The target is bacterial ribosomal RNA large subunit methyltransferase H.

Target sequence: MLRIKLIVVDRTRQPFLREGEAFYIQRIRRYAVMDWNEVRPAKIRKGRPEEEILGEEAENIVKRITPKDYTVAMERSARSRTSEEMALWLEGLQQKGVECVAFLIGGPLGLAKDVLAGAREGFSLSRLTLTHEMSRLVLLEQLYRAFTILRGEKYHK

Starting nanobody, numbered sequentially along its chain: EVQLQASGGGFVQPGGSLRLSCAASGYLQQLPGVGWFRQAPGKEREFVSAINFGGDGKTYYADSVKGRFTISRDNSKNTVYLQMNSLRAEDTATYYCAPLVLPPGRLRTKRIDYWGQGTQVTVSS

The predicted pose of the binder on its target:
């Protein structure tokens, strides 16, 4: 069974979003092992360069990655996929012997360029700007949808 | 195991150009990507540019070099290039290329024993 690891910066604060996360995580568990990791955010202070903040968060992110993880960095300007393409992409990774897909979702400033460049690929959920917390929920919904497509279930229309 | 060798450094006047080469001993496509890093005397090694070989071959640049440097690859020559234009004194450093991995437990800038020999770029002011 495929393992899906999510590595996210900071905890989800909005109760509505925590409830949505739990809803989709429970449903995805029919198809995959779910592994949720919250890493410590860096403090954003006046005069602190963005690269320094992102670097501190990157150090916390890489502590949760294992050598066998297929890393996917969430980045708005990266390649996007339709729901059908995402389903085929997940199936293709499994056929290549990928055992764990690790999704990396940054904090409010995004991900360090070192992390973006070092990931196996980038992935965009939308050209729209989403908050980092909303991105978590949208990714979970799209992962669930991708699995229902692969199983021929009626969730996707 | 793919080995990478950086070359093409030299002396150049401010505003000048150089092209660095990163030649691979094996197939570039076996790597997740290639990155350029630099280290000036008394400073930590820093990220310069990268090309990711997954997906659409996306490129990345440090803010300090964006718009001036261009990374590219030539699979037929098994080489990655860094075209450096509009060079400035602060670009003076030893430049290294390395395979891009997102290593567990530490950032790649702290893996000095992995980098091999660099190539010196000196921008005289």
């Amino acid at each position: 069974m495929l393992r899906i690891k999510l590595i996210v910066v900071d905890r989800t604060r909005q109760p509505f979003l925590r409830e949505g996360e739990a809803f989709y995580i429970q449903r995805i568990r029919r198809y995959a092992v779910m592994d949720w990791n919250e890493v410590r955010p860096a403090k954003i202070r006046k005069g602190r360069p963005e690269e320094e903040i992102l670097g501190e968060e990157a150090e916390n992110i890489v502590k949760r990655i294992t050598p066998k993880d297929y890393t996917v960095a969430m980045e708005r300007s990266a390649r996007s996929r339709t729901s059908e393409e995402m389903a085929l992409w997940l199936e293709g990774l499994q056929q290549k012997g990928v055992e764990c897909v690790a999704f990396l979702i940054g904090g409010p400033l995004g991900l360090a360029k070192d992390v973006l460049a070092g990931a196996r690929e980038g992935f965009s959920l939308s050209r729209l700007t989403l908050t980092h917390e909303m991105s978590r929920l949208v990714l979970l919904e799209q992962l669930y949808r991708a699995f229902t497509i692969l199983r021929g279930e009626k969730y996707h229309k | 195991e793919v080995q990478l060798q950086a070359s093409g450094g030299g002396f150049v006047q401010p505003g000048g150009s150089l092209r660095l080469s990163c030649a691979a001993s094996g197939y570039l496509q076996q790597l997740p990507g290639v990155g350029w890093f630099r280290q000036a005397p008394g400073k930590e090694r820093e990220f310069v540019s990268a090309i990711n070989f997954g997906g659409d071959g996306k490129t990345y640049y440090a803010d300090s070099v964006k718009g001036r440097f261009t990374i590219s690859r030539d699979n037929s020559k098994n080489t990655v290039y860094l075209q450096m234009n509009s060079l400035r004194a602060e670009d003076t450093a030893t430049y290294y290329c390395a395979p891009l991995v997102l290593p567990p437990g530490r950032l790649r800038t702290k893996r000095i024993d992995y980098w091999g020999q660099g190539t010196q770029v000196t921008v005289s002011s």

All structures and binding outcomes here come from prediction, with nothing measured.

The first trial makes P32R in CDR1 and D56R in CDR2, where the binder's Pro32 grazes the target's Arg120 and its Asp56 grazes Arg79. Predicted binding is weaker. The new Arg32 lies against the target's Arg120, while Arg56 only brushes Ala78 and Arg79. Both mutations bring positive charge toward target arginines, a plausible cost.

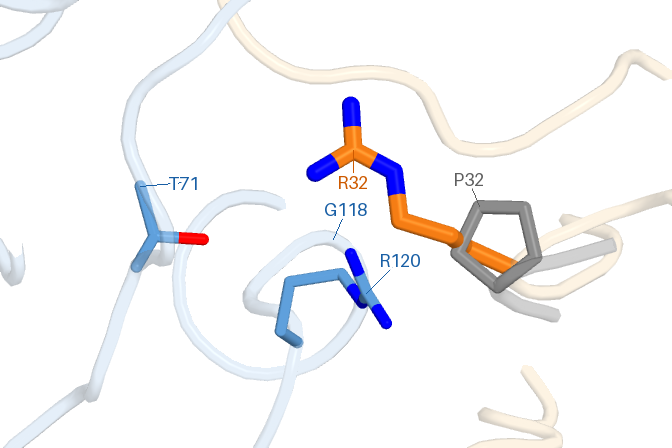
P32R beside the target's Thr71, Gly118 and Arg120, with the old side chain gray, the new one orange and target residues blue. These views use one predicted model apiece and draw its polar contacts as dashes; the discussion ignores those that don't recur across predictions.

Trial 2 pairs K58L in CDR2 with L102A in CDR3. Lys58 rests on the target's Glu75 and hydrogen-bonds to Ser77; Leu102 sits among the target's Ile65, Thr71, Val115, Gly118 and Ala119. Predicted binding is far weaker, and no reliable pose emerges. Leucine cannot make lysine's hydrogen bond, and alanine probably underfills a largely nonpolar pocket.

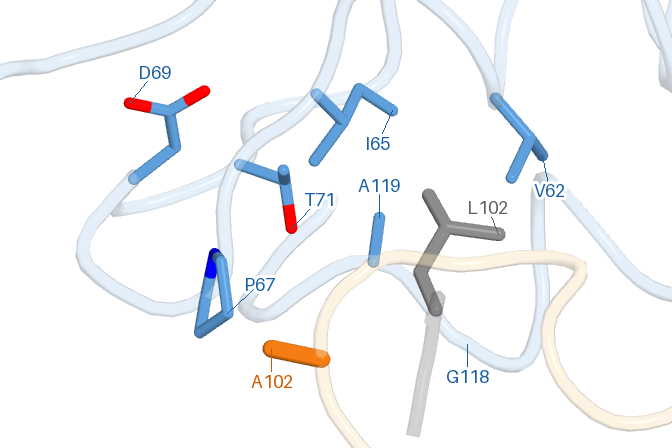
L102A among the target's Val62, Ile65, Thr71, Gly118 and Ala119.

Trial 3 introduces N52H in CDR2 and L100D in CDR3. Asn52 hydrogen-bonds to the target backbone at Ala117 and Ala119, and Leu100 leans on that same Ala117. The variant is predicted to bind more weakly. It docks differently, with neither new residue in steady contact. Histidine may not reproduce the amide's geometry, and aspartate is a poor partner for a methyl group.

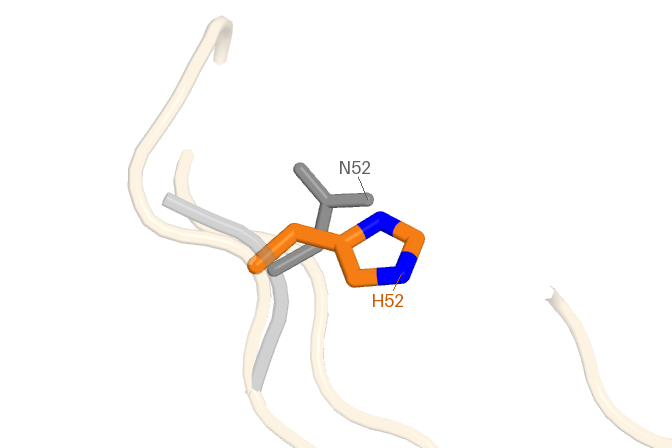
N52H, with the old binder laid onto the new pose and no target residue close enough to draw.

In trial 4, D56G and K58G remove two CDR2 side chains, one skimming the target's Arg79 and the other engaging Glu75 and Ser77. Modelled binding weakens. Gly56 barely reaches the target's Arg79 and Gly122, and Gly58 has no stable contact. Losing the lysine's interactions is a likely cause, though the glycines may also loosen the loop.

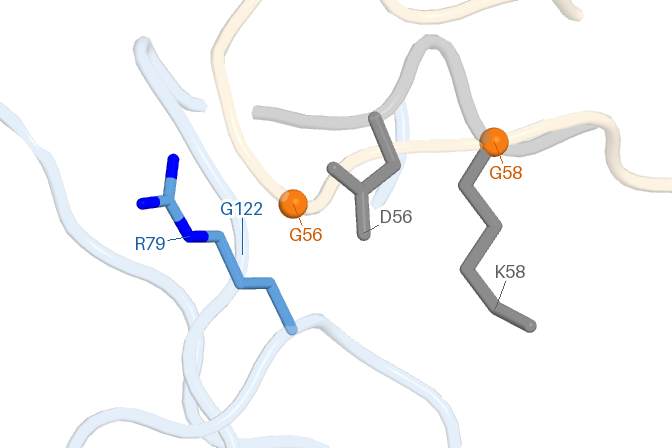
D56G and K58G near the target's Arg79 and Gly122, with the old binder laid onto the new pose.

Trial 5 combines P32N with R108L in CDR3. Pro32 has only its glancing contact with the target's Arg120, while Arg108 forms a salt bridge with the target's Asp114. Predicted binding is stronger, and both mutations enter the best design so far. Asn32 hydrogen-bonds to the target backbone at Gly118 and fits against Gly118, Ala119 and Arg120. The binder's Leu102 also gains backbone hydrogen bonds with the target's Thr71 and Gly118. Leu108 makes no lasting contact, so the salt bridge appears dispensable. A small amide pairing with exposed backbone is the likelier source of the gain, but neither mutation is tested alone.

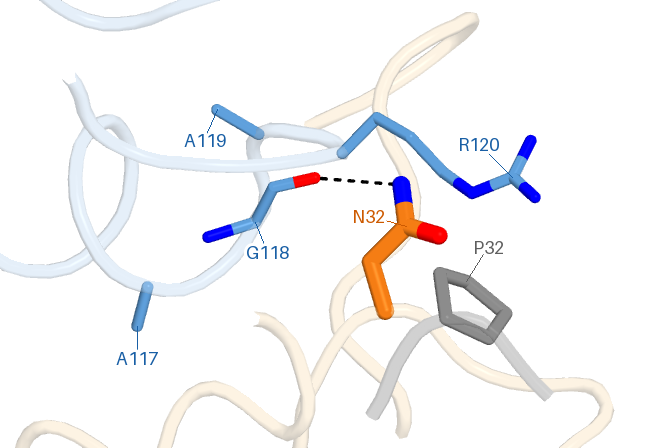
P32N alongside the target's Ala117, Gly118, Ala119 and Arg120.

Trial 6 adds G54E in CDR2 and P103N in CDR3. Gly54 is just within reach of the target's Arg120, and Pro103 lies on the target's Ile65, Thr66 and Pro67. The prediction is for weaker binding. Glu54 forms a salt bridge with that arginine, but the binder's Asn32 loses its packing on the target's Gly118 and Ala119, and Asn103 merely grazes the target's Val62. A side chain at 54 may disturb the neighbouring fit by more than the charge pair repays.

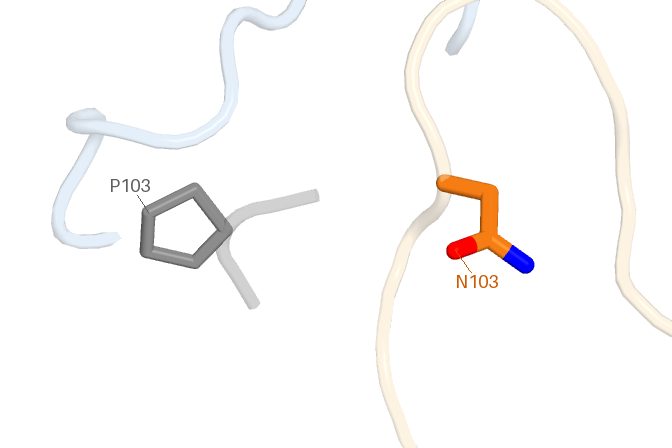
P103N, with the old binder laid onto the new pose and no target residue near enough to show.

Trial 7 makes I51W in CDR2 and L102Y. Ile51 scarcely meets the target's Ala117, whereas Leu102 occupies the pocket between the target's Ile65 and Val115. Predicted binding drops sharply. Trp51 finds no steady partner, while Tyr102 contacts the target's Val62, Ile65 and Gly118 and hydrogen-bonds to the Val115 backbone. The pose shifts, and the binder's Asn32 loses its hydrogen bond. Either large ring could be forcing the rearrangement.

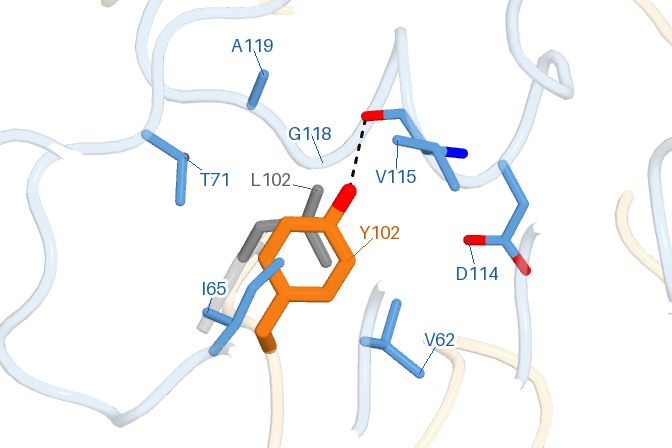
L102Y among the target's Val62, Ile65, Thr71, Val115 and Gly118.

G54N and L102F make up trial 8, replacing the glycine near the target's Arg120 and the pocket leucine. Binding is predicted to be much weaker. Asn54 rests on the target's Arg120, and Phe102 keeps the leucine's packing partners while adding Val62. However, the backbone hydrogen bonds at binder position 102 disappear, and Asn32 loses packing. Touching more of the target evidently need not mean fitting it better.

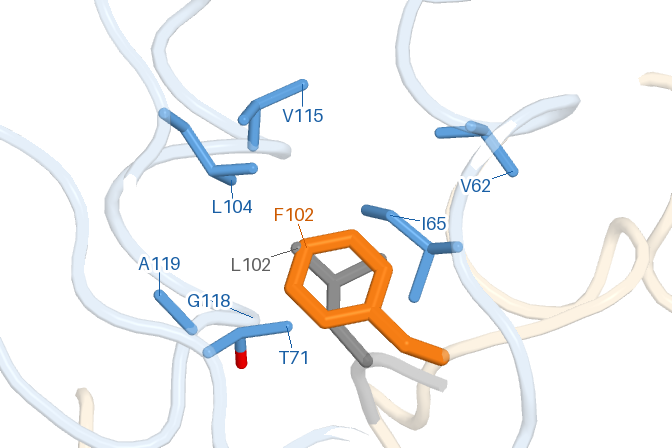
L102F surrounded by the target's Val62, Ile65, Thr71, Leu104, Val115, Gly118 and Ala119.

Trial 9 changes CDR3 with P103A and R111H. Pro103 covers the target's Ile65, Thr66 and Pro67; Arg111 has no steady contact. The pair strengthens predicted binding, and both mutations are carried forward in the best design so far. His111 hydrogen-bonds to the target's Glu59, while Ala103 only brushes Val62. The binder's Pro104 settles on the target's Val62 and Lys63, and its Leu100 reaches Gly118, although Leu102 gives up its backbone hydrogen bonds. The new polar contact, a reseated loop or both may be responsible. Asparagine at 103 shed the same proline contacts, so their loss alone explains neither outcome.

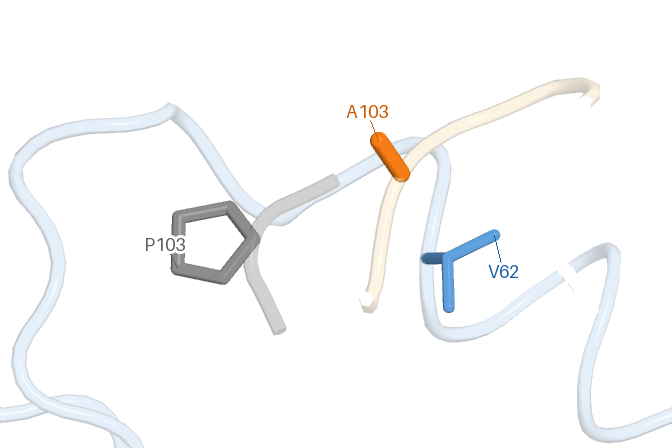
P103A near the target's Val62, with the old binder laid onto the new pose.

Trial 10 alters CDR2 with F53L and G54N. Phe53 has no stable target contact, and Gly54 skims the target's Arg120 and Glu121. Modelled binding is far weaker, with no dependable pose. The old contacts do not explain this, though both residues might shape the loop that presents the binder's Asn52.

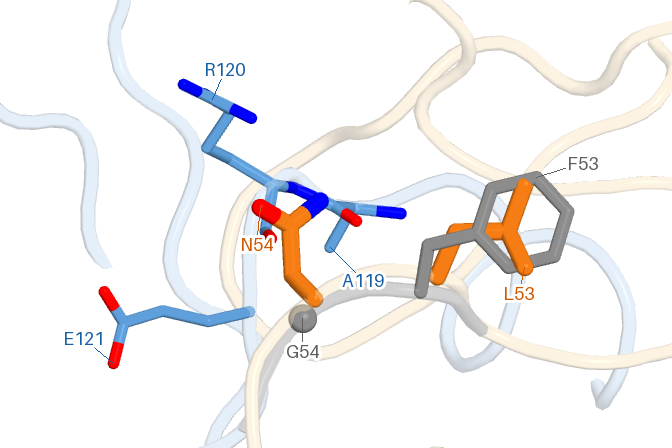
F53L and G54N near the target's Ala119, Arg120 and Glu121, with the variant laid onto the earlier pose.

In trial 11, V101D and T109Y replace CDR3 residues that have no steady hold on the target. Weaker binding is predicted. Asp101 just reaches the target's Gly118 and Tyr109 its Asp114, while the binder's Lys110 gains a salt bridge with the target's Glu59. These contacts leave the decline unexplained.

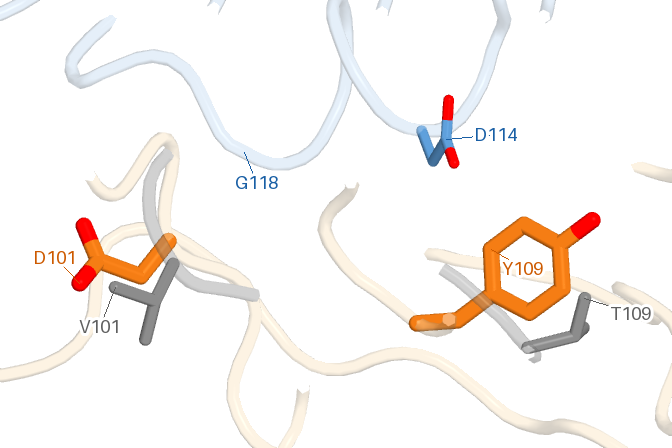
V101D and T109Y near the target's Gly118 and Asp114, with the old binder laid onto the new pose.

Trial 12 makes A50V and N52I in CDR2. Ala50 lightly touches the target's Ala117, and Asn52 both packs there and bonds to the Ala117 and Ala119 backbone. Predicted binding falls steeply, and the model finds no convincing pose. Isoleucine's side chain cannot hydrogen-bond, and valine may crowd the same spot.

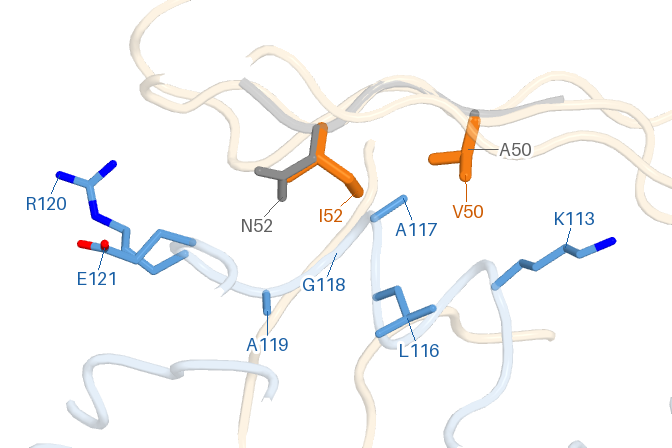
A50V and N52I beside the target's Leu116, Ala117, Gly118 and Ala119, with the variant laid onto the earlier pose.

Trial 13 pairs K58T with P104F in CDR3. Lys58 bonds to the target's Ser77, and Pro104 sits on the target's Val62 and Lys63. The result is much weaker predicted binding. Thr58 loses contact, Phe104 lands on the target's Asp114, and in the shifted pose the binder's Asn32 bonds to the target backbone at Asp69 instead of Gly118. Threonine is probably too short, and proline may be needed to hold the loop's shape.

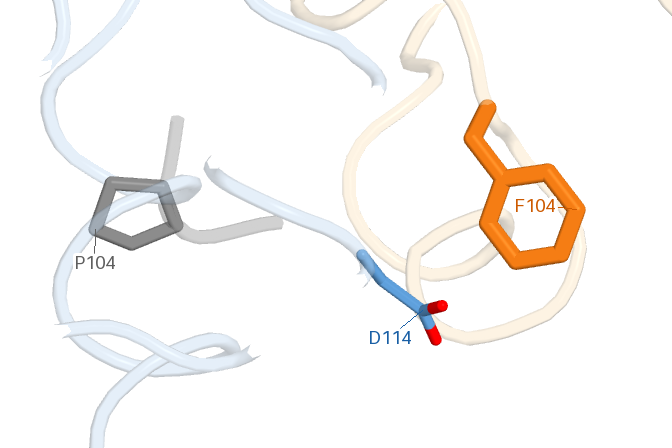
P104F beside the target's Asp114, with the old binder laid onto the new pose.

Trial 14 introduces N32R and G54R. Asn32 bonds to the target's Gly118 backbone and packs along Gly118 to Arg120; Gly54 grazes the target's Arg120 and Glu121. Computed binding weakens. Both new arginines sit close to the target's Arg120, and the binder's Asn52 loses its bond to the target's Ala119. Repulsion probably contributes, though acidic and neutral replacements at 54 also accompany declines.

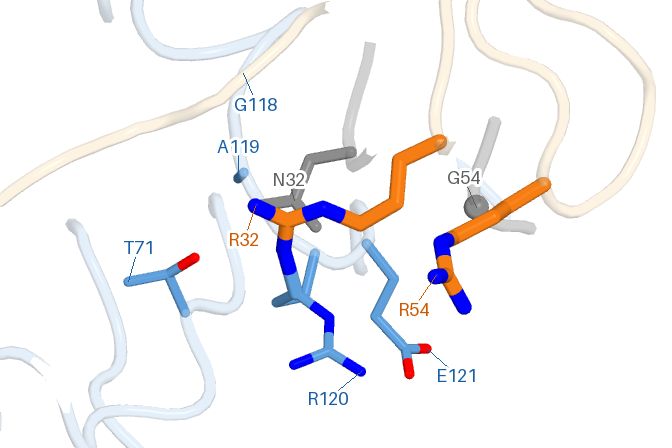
N32R and G54R near the target's Gly118, Ala119, Arg120 and Glu121.

Trial 15 makes N32Y and, in CDR2, G55R, replacing the amide bonded to the target's Gly118 and a glycine at the edge of the target's Glu121. Predicted binding is far weaker, and no pose can be trusted. Tyrosine may be too bulky for the asparagine's site, or the loop may need glycine's flexibility.

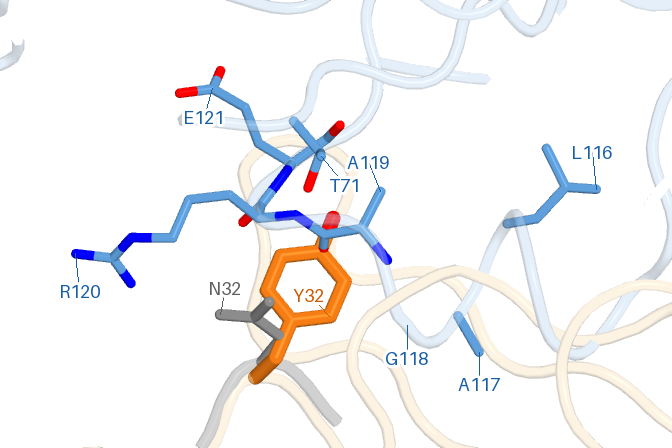
N32Y near the target's Thr71, Gly118, Ala119 and Arg120, with the variant laid onto the earlier pose.

Trial 16 combines N32E and P104I, changing the residues that meet the target's Gly118 backbone and its Val62 and Lys63, respectively. This variant is expected to bind much more weakly. Glu32 forms a salt bridge with the target's Arg120 but lacks the backbone hydrogen bond, and Ile104 has no steady contact. Opposite charge apparently cannot make up for what the asparagine and proline together provide.

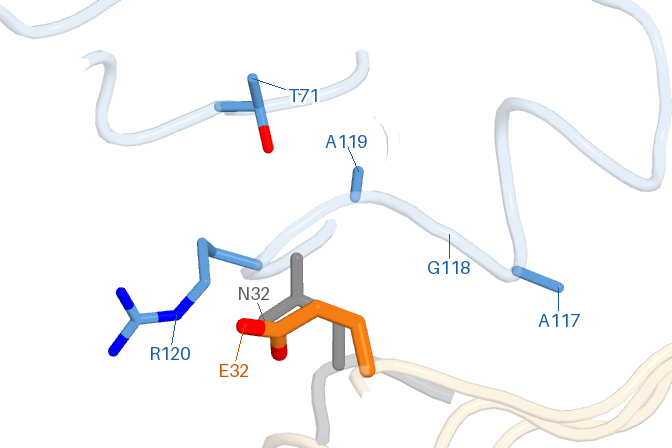
N32E beside the target's Gly118, Ala119 and Arg120.

The best design overall comes from trial 9 and carries P32N, P103A, R108L and R111H. Its modelled interface is confident, and its predicted binding is far stronger than the starting nanobody's.

Final sequence: EVQLQASGGGFVQPGGSLRLSCAASGYLQQLNGVGWFRQAPGKEREFVSAINFGGDGKTYYADSVKGRFTISRDNSKNTVYLQMNSLRAEDTATYYCAPLVLAPGRLLTKHIDYWGQGTQVTVSS

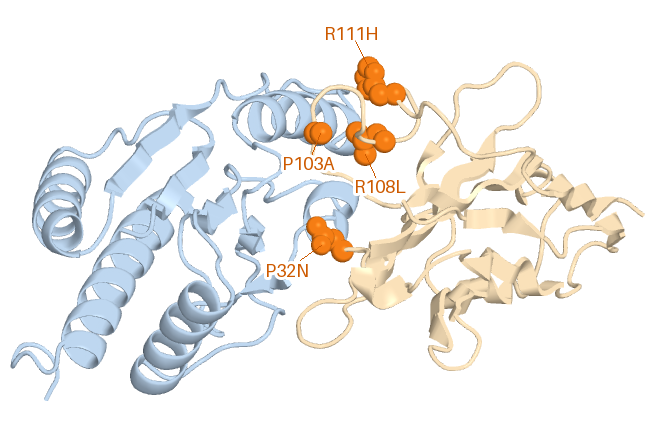
The final complex, with the target pale blue, the binder pale orange and the side chains that differ from the start as orange spheres.

The predictions favor a binder that fits closely along the target's Lys113 to Arg120 and the helix bearing Glu59 and Val62. Because mutations come in pairs, individual preferences remain inferences. Small amides at binder positions 32 and 52 suit the exposed target backbone from Ala117 to Ala119. A medium aliphatic side chain, Leu102, suits the pocket lined by the target's Val62, Ile65, Thr71 and Val115, with the binder's Leu100, Pro104 and Leu107 packing nearby.

Around this core, the models favor the binder's long Lys58 reaching the target's Ser77 and its His111 bonding to Glu59. The nanobody framework contributes too, though it is never varied: Tyr60 bonds to the target's Glu75, while Phe47, Tyr61 and Asp63 engage the target's Lys113.

The predictions argue against shrinking Leu102 or making it aromatic, replacing Pro104, adding a side chain at Gly54, and placing arginines near the target's Arg120. New salt bridges to that arginine bring no net predicted gain in the pairs tried, so backbone hydrogen bonds and snug packing look the better priorities.